Stepwise substitution of a minibinder against a PTS EIIA type-2 domain-containing protein

Target, a PTS EIIA type-2 domain-containing protein from Candidatus Lambdaproteobacteria (possibly a single domain of it): MHFADSLALVAIDLNLKADSPIEVLEALVRLASKSHPFAAPNQIVSVLIERENLSTTGIGGGIAVPHCKTEQADRLIMAFGRAPGGVEFKALDQKPVQLFFLLLAPIEAANTHLKALAKIARFAKDSAVIDSLLNLESPQAVHQFLAEQSKG

Starting design, a minibinder of 87 residues: MKRTYKVPRSEEEFYALEFVDGVVTKNLMKAIYNSGREQLGYYKAGNVTIRLRLVKEGDKARAYATIDVDGEKDTYIYEYTEEELNQ

The site on the target comprised a helical face running from His113 to Lys125, a stretch from Arg51 to Ile59, strand residues His67 and Lys69, and a loop containing Leu92, Asp93 and Gln94. The binder approached it with two helices and two strands. All structures and effects on binding were computed by modelling, and none was measured. Each step was made on the running best, initially the starting design, and compared with it.

The first step, K44P, was flagged for a large predicted loss of affinity. Binder Lys44, in strand 1, had only grazed target His67, Lys69 and His113, yet the variant could not be placed confidently on the target. Proline lacks an amide hydrogen and restricts the backbone, so it may have disturbed the strand in this sequence context. Lys44 was retained.

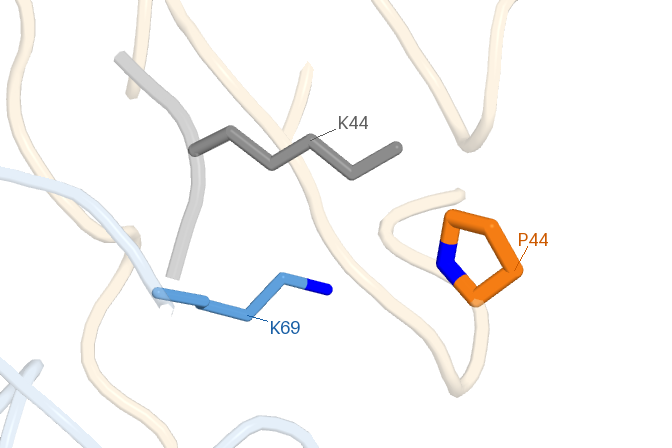
K44P laid onto the earlier design's pose near target Lys69, with the old side chain gray, the new one orange and target residues blue. These views use one predicted model apiece and draw its polar contacts as dashes; the description keeps to bonds found in a majority of the models.

Carrying Y15R, the binder was predicted to attach about as firmly as before. In helix 1, Arg15 lay against target Leu114 and Lys115 as the tyrosine had, but brought a positive charge close to Lys115, and binder Glu11 lost its hydrogen bond to target Asn111. An aromatic ring therefore seemed dispensable here. The substitution was not adopted.

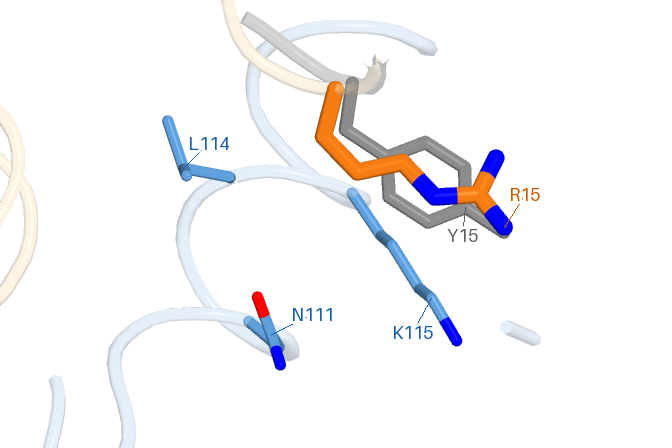
Y15R with target Asn111, Leu114 and Lys115.

The binder was next altered by E12T+G41H, and its modelled grip was greatly loosened. Both positions had been marginal to the interface. Thr12, in helix 1, now hydrogen-bonded to target Asn111, His41 in strand 1 met Leu92, and binder Gln39 bonded to the Leu92 backbone. However, binder Ala31, Tyr42 and Leu54 lost their packing against target Asp93, Leu54 and Leu92, respectively. The new contacts apparently did not repay those displaced, and the pair was discarded.

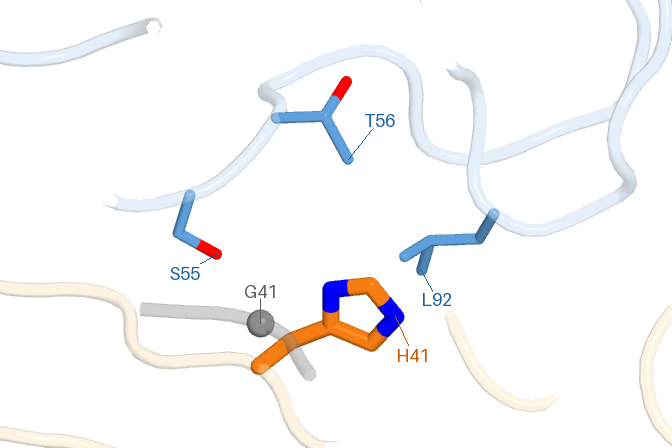
G41H with target Ser55, Thr56 and Leu92.

For the Y15E+I50A variant, predicted binding deteriorated sharply, and no reliable pose emerged. Binder Tyr15 had rested on target Leu114 and Lys115, whereas Ile50, in strand 2, had only brushed Leu114. Shortening the isoleucine may have undermined the binder's own packing, but its effect could not be separated from that of the glutamate. Neither was kept.

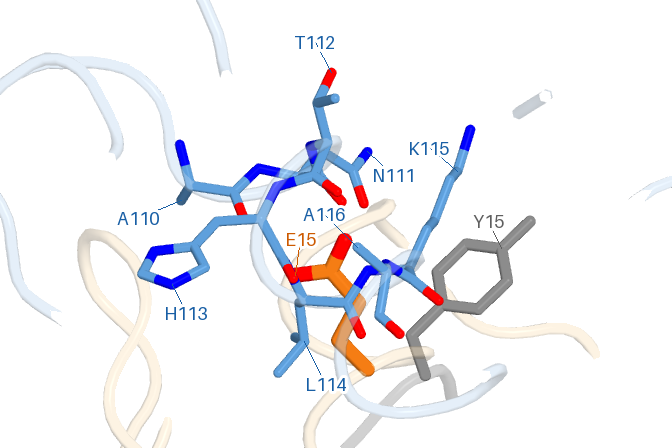
Y15E laid onto the earlier design's pose beside target residues Ala110 to Ala116.

E18W+V23M, both in helix 1, was flagged for a predicted loss of affinity. Binder Glu18 had scarcely reached target Ala118 and Arg122; Trp18 lay against both and against Lys119. Met23 kept the valine's contact with Ile59. The added packing did not explain the decline, although removing a negative charge near Arg122 may have contributed. The running best stood.

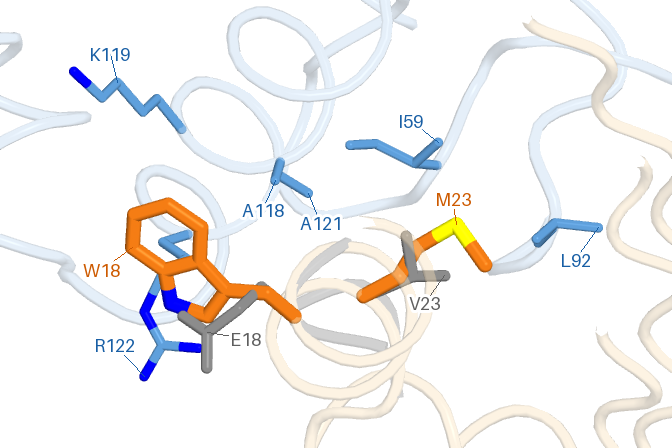
E18W+V23M with target Ile59, Ala118, Lys119, Ala121 and Arg122.

With E18A+G22L, the binder was expected to attach far less firmly, and its position became uncertain. Binder Gly22, in helix 1, had faced target Ala121, Arg122, Ala124 and Lys125 with little contact. A leucine may not have fitted between the two helices, though the simultaneous removal of the Glu18 carboxylate could also have mattered. Both substitutions were dropped.

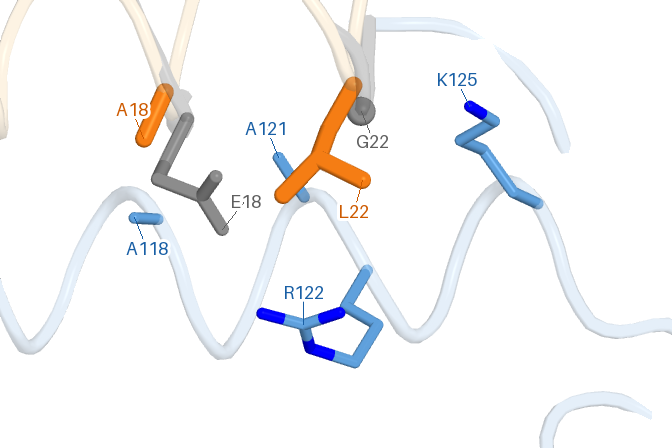
E18A+G22L with target Ala118, Ala121, Arg122 and Lys125.

Q39N+G46F loosened the predicted grip. In strand 1, binder Gln39 had lightly touched target Leu92 and Gln94, and the shorter Asn39 formed a hydrogen bond to the Leu92 backbone. Phe46 settled against Ala110, which the glycine had hardly reached. These gains did not account for the result; one possibility was that the loop after strand 1 needed the flexibility of glycine. The pair was set aside.

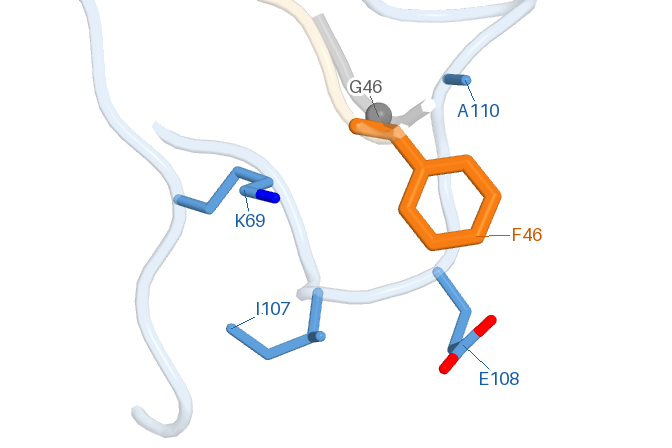
G46F with target Lys69, Ile107, Glu108 and Ala110.

For the Y43M variant, computed binding persisted essentially unchanged. Binder Tyr43, in strand 1, had packed against target Ile59. Met43 reached Leu117 instead, and binder Ala45 lost contact with His113. One hydrophobic contact seemed to have been traded for another of similar worth, and the tyrosine stayed.

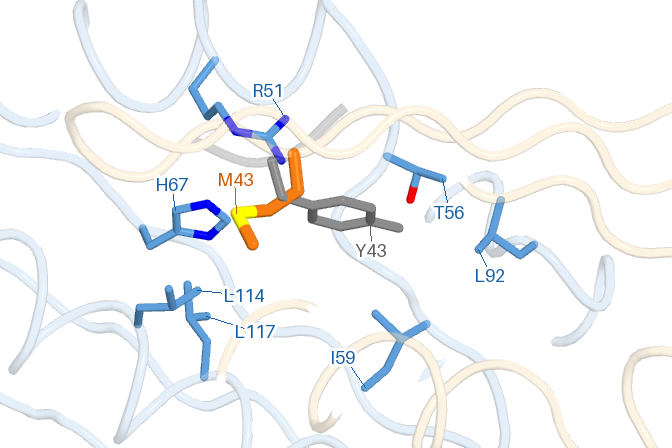
Y43M with target Ile59, His67, Leu92, Leu114 and Leu117.

Y15S+L52E was flagged for a large predicted drop in affinity, with no trustworthy pose. Serine offered much less surface than binder Tyr15 had presented to target Leu114 and Lys115. Leu52, in strand 2, had barely met target Leu92, but a charge in its place may have destabilized the binder's hydrophobic packing. Either substitution could have been responsible, and neither was retained.

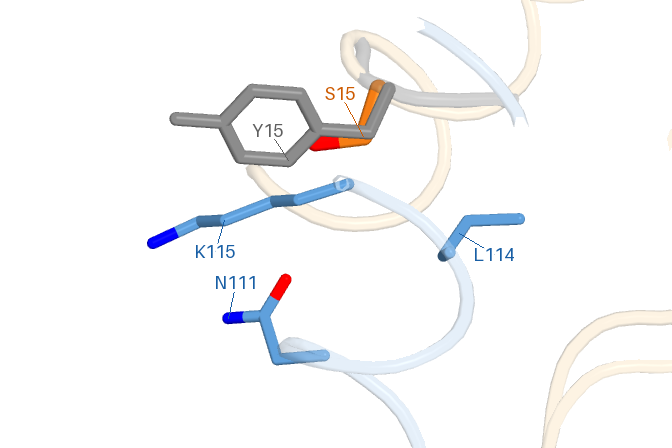
Y15S laid onto the earlier design's pose near target Asn111, Leu114 and Lys115.

Carrying Y15D+A45V, the binder was predicted to attach more firmly, and this design became the running best. Asp15 preserved the packing against target Leu114 and Lys115 and added a salt bridge to Lys115, although binder Glu11 lost its hydrogen bond to Asn111. Val45, in strand 1, presented a larger hydrophobic group to His113 and Leu114, which the alanine had already contacted. Both changes suited their surroundings, but neither was tested alone. The earlier loss with glutamate at position 15 may have reflected its partner, I50A, or its greater length.

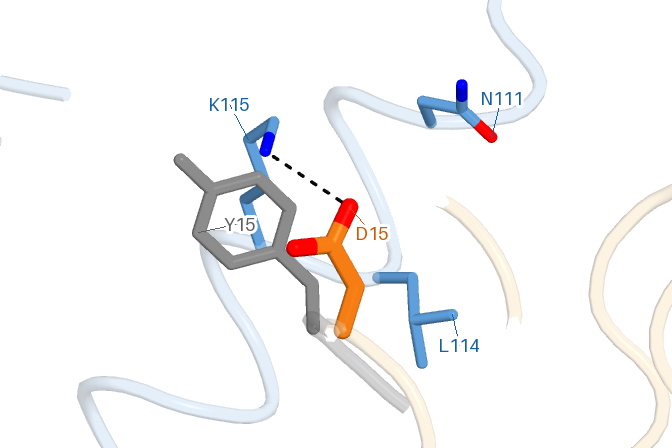
Y15D with target Asn111, Leu114 and Lys115.

The binder was then altered by A16K+Q39F, which greatly weakened its modelled hold and left no confident placement. In the running best, binder Ala16 of helix 1 had just touched target Leu114, and Gln39 had packed against Leu92. A charged lysine beside the leucine or a bulky ring against the target loop could each have been disruptive. The pair was not carried forward.

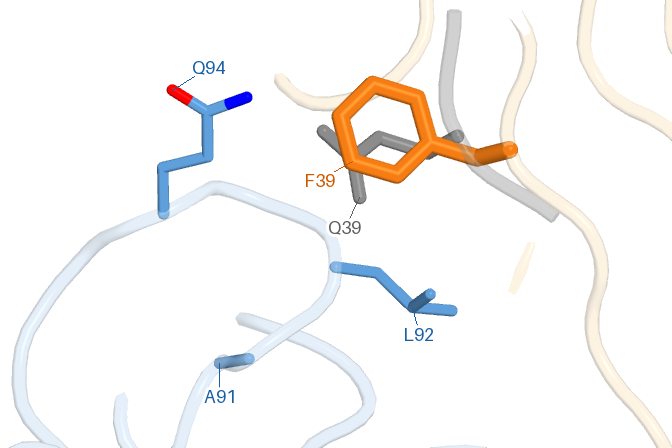
Q39F with target Ala91, Leu92 and Gln94.

For the Y43F variant, predicted binding improved. In the running best, binder Tyr43 had made only glancing contact with target Arg51, Thr56, Ile59 and Leu92, whereas Phe43 packed against Ile59. Removing the hydroxyl presumably let the ring sit more closely on this nonpolar side chain. Methionine, also nonpolar, had earlier missed Ile59 and brought no gain, so shape probably mattered too. Phe43 entered the running best.

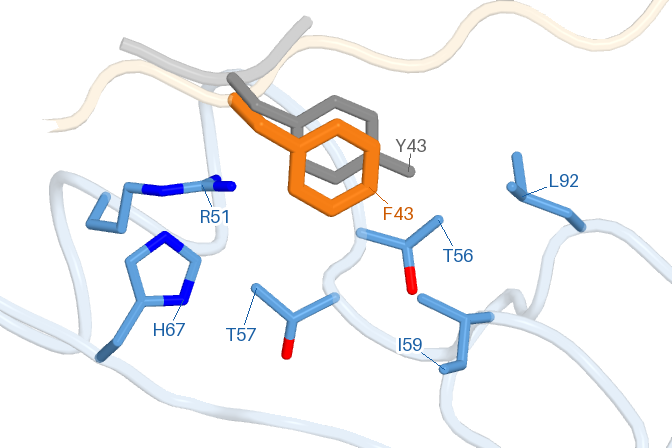
Y43F with target Arg51, Thr56, Thr57, Ile59, His67 and Leu92.

F19T+K44L was flagged for a steep predicted fall in affinity. Binder Phe19, in helix 1, had covered target Leu117, Ala118 and Ala121. Thr19 kept Leu117 and Ala118 and hydrogen-bonded to the Ala118 backbone, but no longer reached Ala121. Leu44 gained packing and a backbone hydrogen bond with Arg51, and binder Phe43 gained contact with Leu117. Loss of the large ring from a hydrophobic patch was a plausible cause, though it was not isolated. The running best was unchanged.

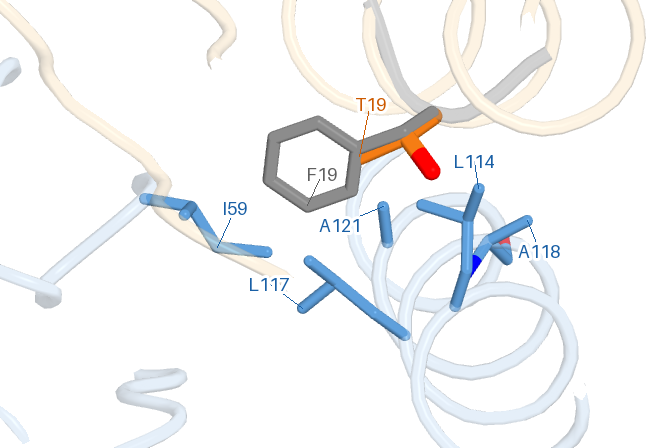
F19T with target Ile59, Leu114, Leu117, Ala118 and Ala121.

With R37A, the binder was expected to attach with roughly equal firmness. This binder loop position only skimmed target Gln94, whether as arginine or as alanine, suggesting that the long charged side chain contributed little in this design. Arg37 was left in place.

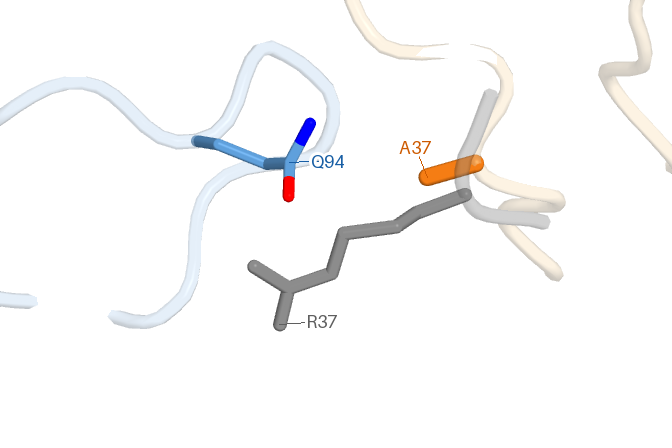
R37A with target Gln94.

G46I loosened the predicted grip severely, and the complex could no longer be modelled with confidence. Binder Gly46 had scarcely touched target Lys69, so lost contacts were an unlikely cause. Together with the earlier decline of the Phe46 variant, this suggested that the loop needed a conformation, or a clearance, that bulky residues did not allow. The glycine was kept.

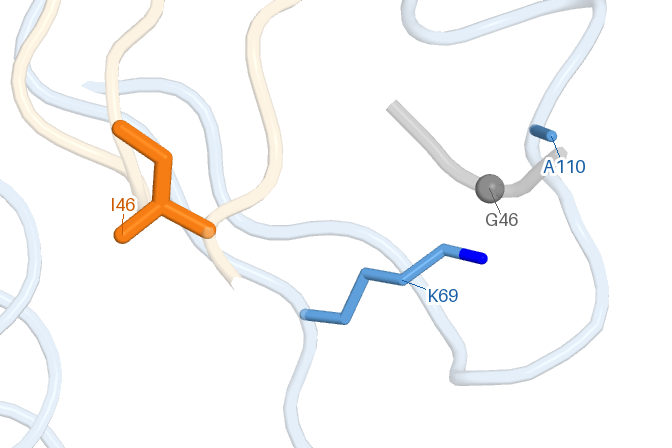
G46I laid onto the earlier design's pose near target Lys69 and Ala110.

For the T25N+K44P variant, computed binding improved, and it became the running best. Asn25, in the loop after helix 1, lay against target Lys125 as the threonine had, and Pro44 only grazed Arg51, Leu54 and His67. Binder Tyr42 gained packing against target Ser55 and Val45 against Leu117, while Asp21 lost a backbone hydrogen bond to Lys125. Proline alone had been strongly unfavorable in the starting design. Now flanked by Phe43 and Val45, it may have helped to seat the strand, but its contribution was not separated from that of Asn25.

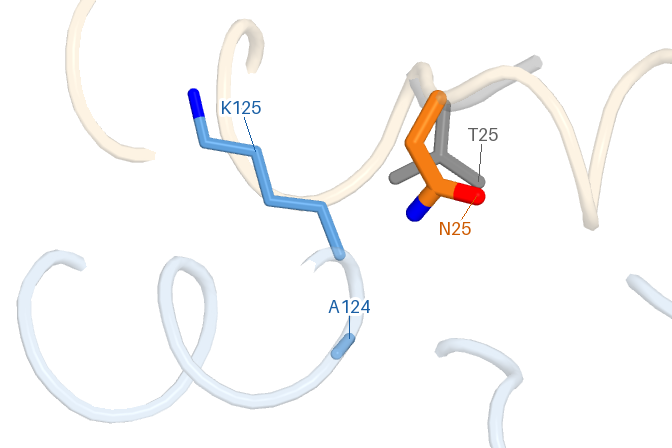
T25N with target Ala124 and Lys125.

N25M was flagged for a predicted loss of affinity. Binder Met25 retained the asparagine's contact with target Lys125 and extended to Gly60 and Ala124. The wider contact did not explain the decline, though a long side chain may have been awkward to accommodate at this edge of the site. Asn25 remained.

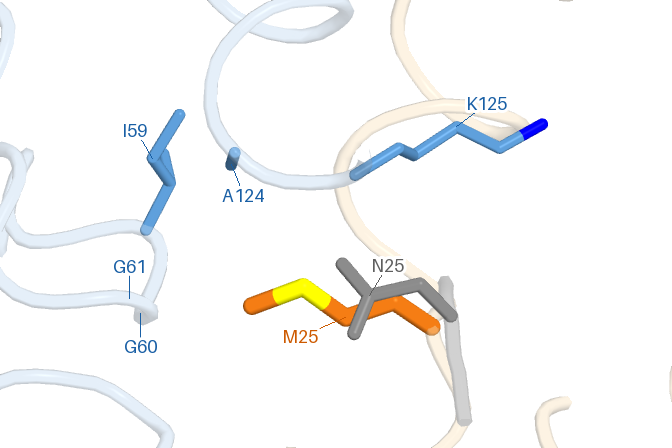
N25M with target Ile59, Gly60, Gly61, Ala124 and Lys125.

Carrying N25R, the binder was predicted to attach less firmly. Where the asparagine had rested on target Lys125, Arg25 also packed against Gly60 and Ala124 and hydrogen-bonded to the backbones of Ile59, Gly60 and Ala124. Repulsion from Lys125 was possible, but the uncharged methionine had also fared worse, making length the simpler inference. The substitution was not adopted.

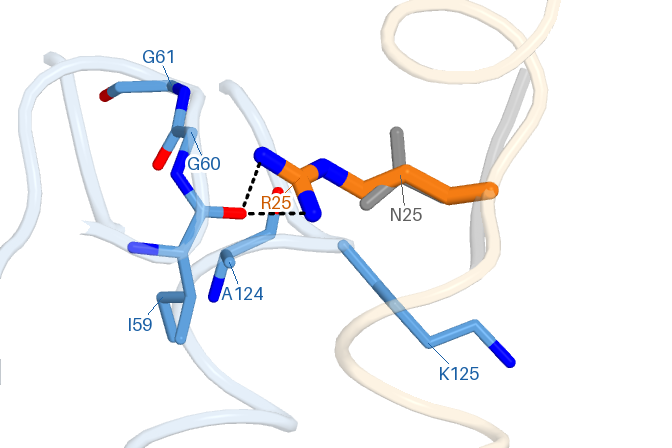
N25R with target Ile59, Gly60, Gly61, Ala124 and Lys125.

The best design overall carried Y15D+T25N+Y43F+K44P+A45V. It was predicted to bind far better than the starting design, and its interface was modelled with confidence.

Final design: MKRTYKVPRSEEEFDALEFVDGVVNKNLMKAIYNSGREQLGYFPVGNVTIRLRLVKEGDKARAYATIDVDGEKDTYIYEYTEEELNQ

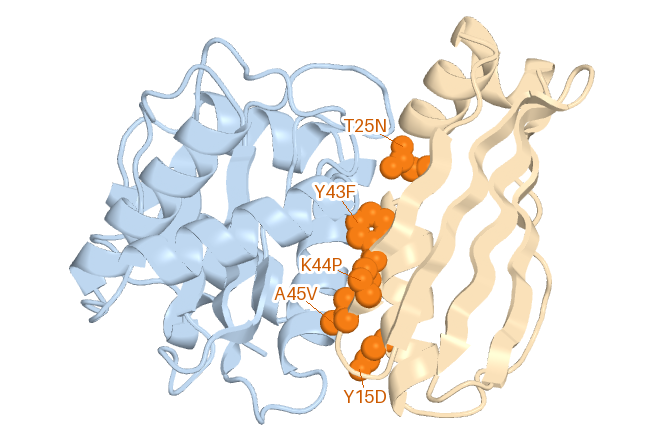
The whole final complex, with the target pale blue, the binder pale orange and side chains that differ from the start shown as orange spheres.

Against this target, the predictions favored nonpolar cover of the helical face, with Phe19 on target Leu117, Ala118 and Ala121, Val45 on His113, Leu114 and Leu117, and Val48 on Leu114. Beside that patch, acidic Glu11 and Asp15 paired with target Lys115. Target Ile59 was met by Val23 and Phe43, the latter preferred to tyrosine, while binder Tyr42 made backbone hydrogen bonds to Arg51 and Ser55. At the remaining target loop, binder Leu28, Ala31, Gln39 and Leu54 packed around Leu92 and Asp93, and Ser35 and Arg37 hydrogen-bonded to Gln94, although Arg37 had seemed dispensable earlier.

The predictions also favored glycine at binder position 46 and a compact residue such as asparagine at position 25, with bulky or long side chains best avoided at both. Proline at position 44 was favored only in the company of the other retained substitutions. Paired steps cautioned, less conclusively, against enlarging Gly22 or Gly41, shrinking Phe19 or Ile50, and placing a charge at position 16 or 52. Additional contacts alone were a poor guide to predicted binding.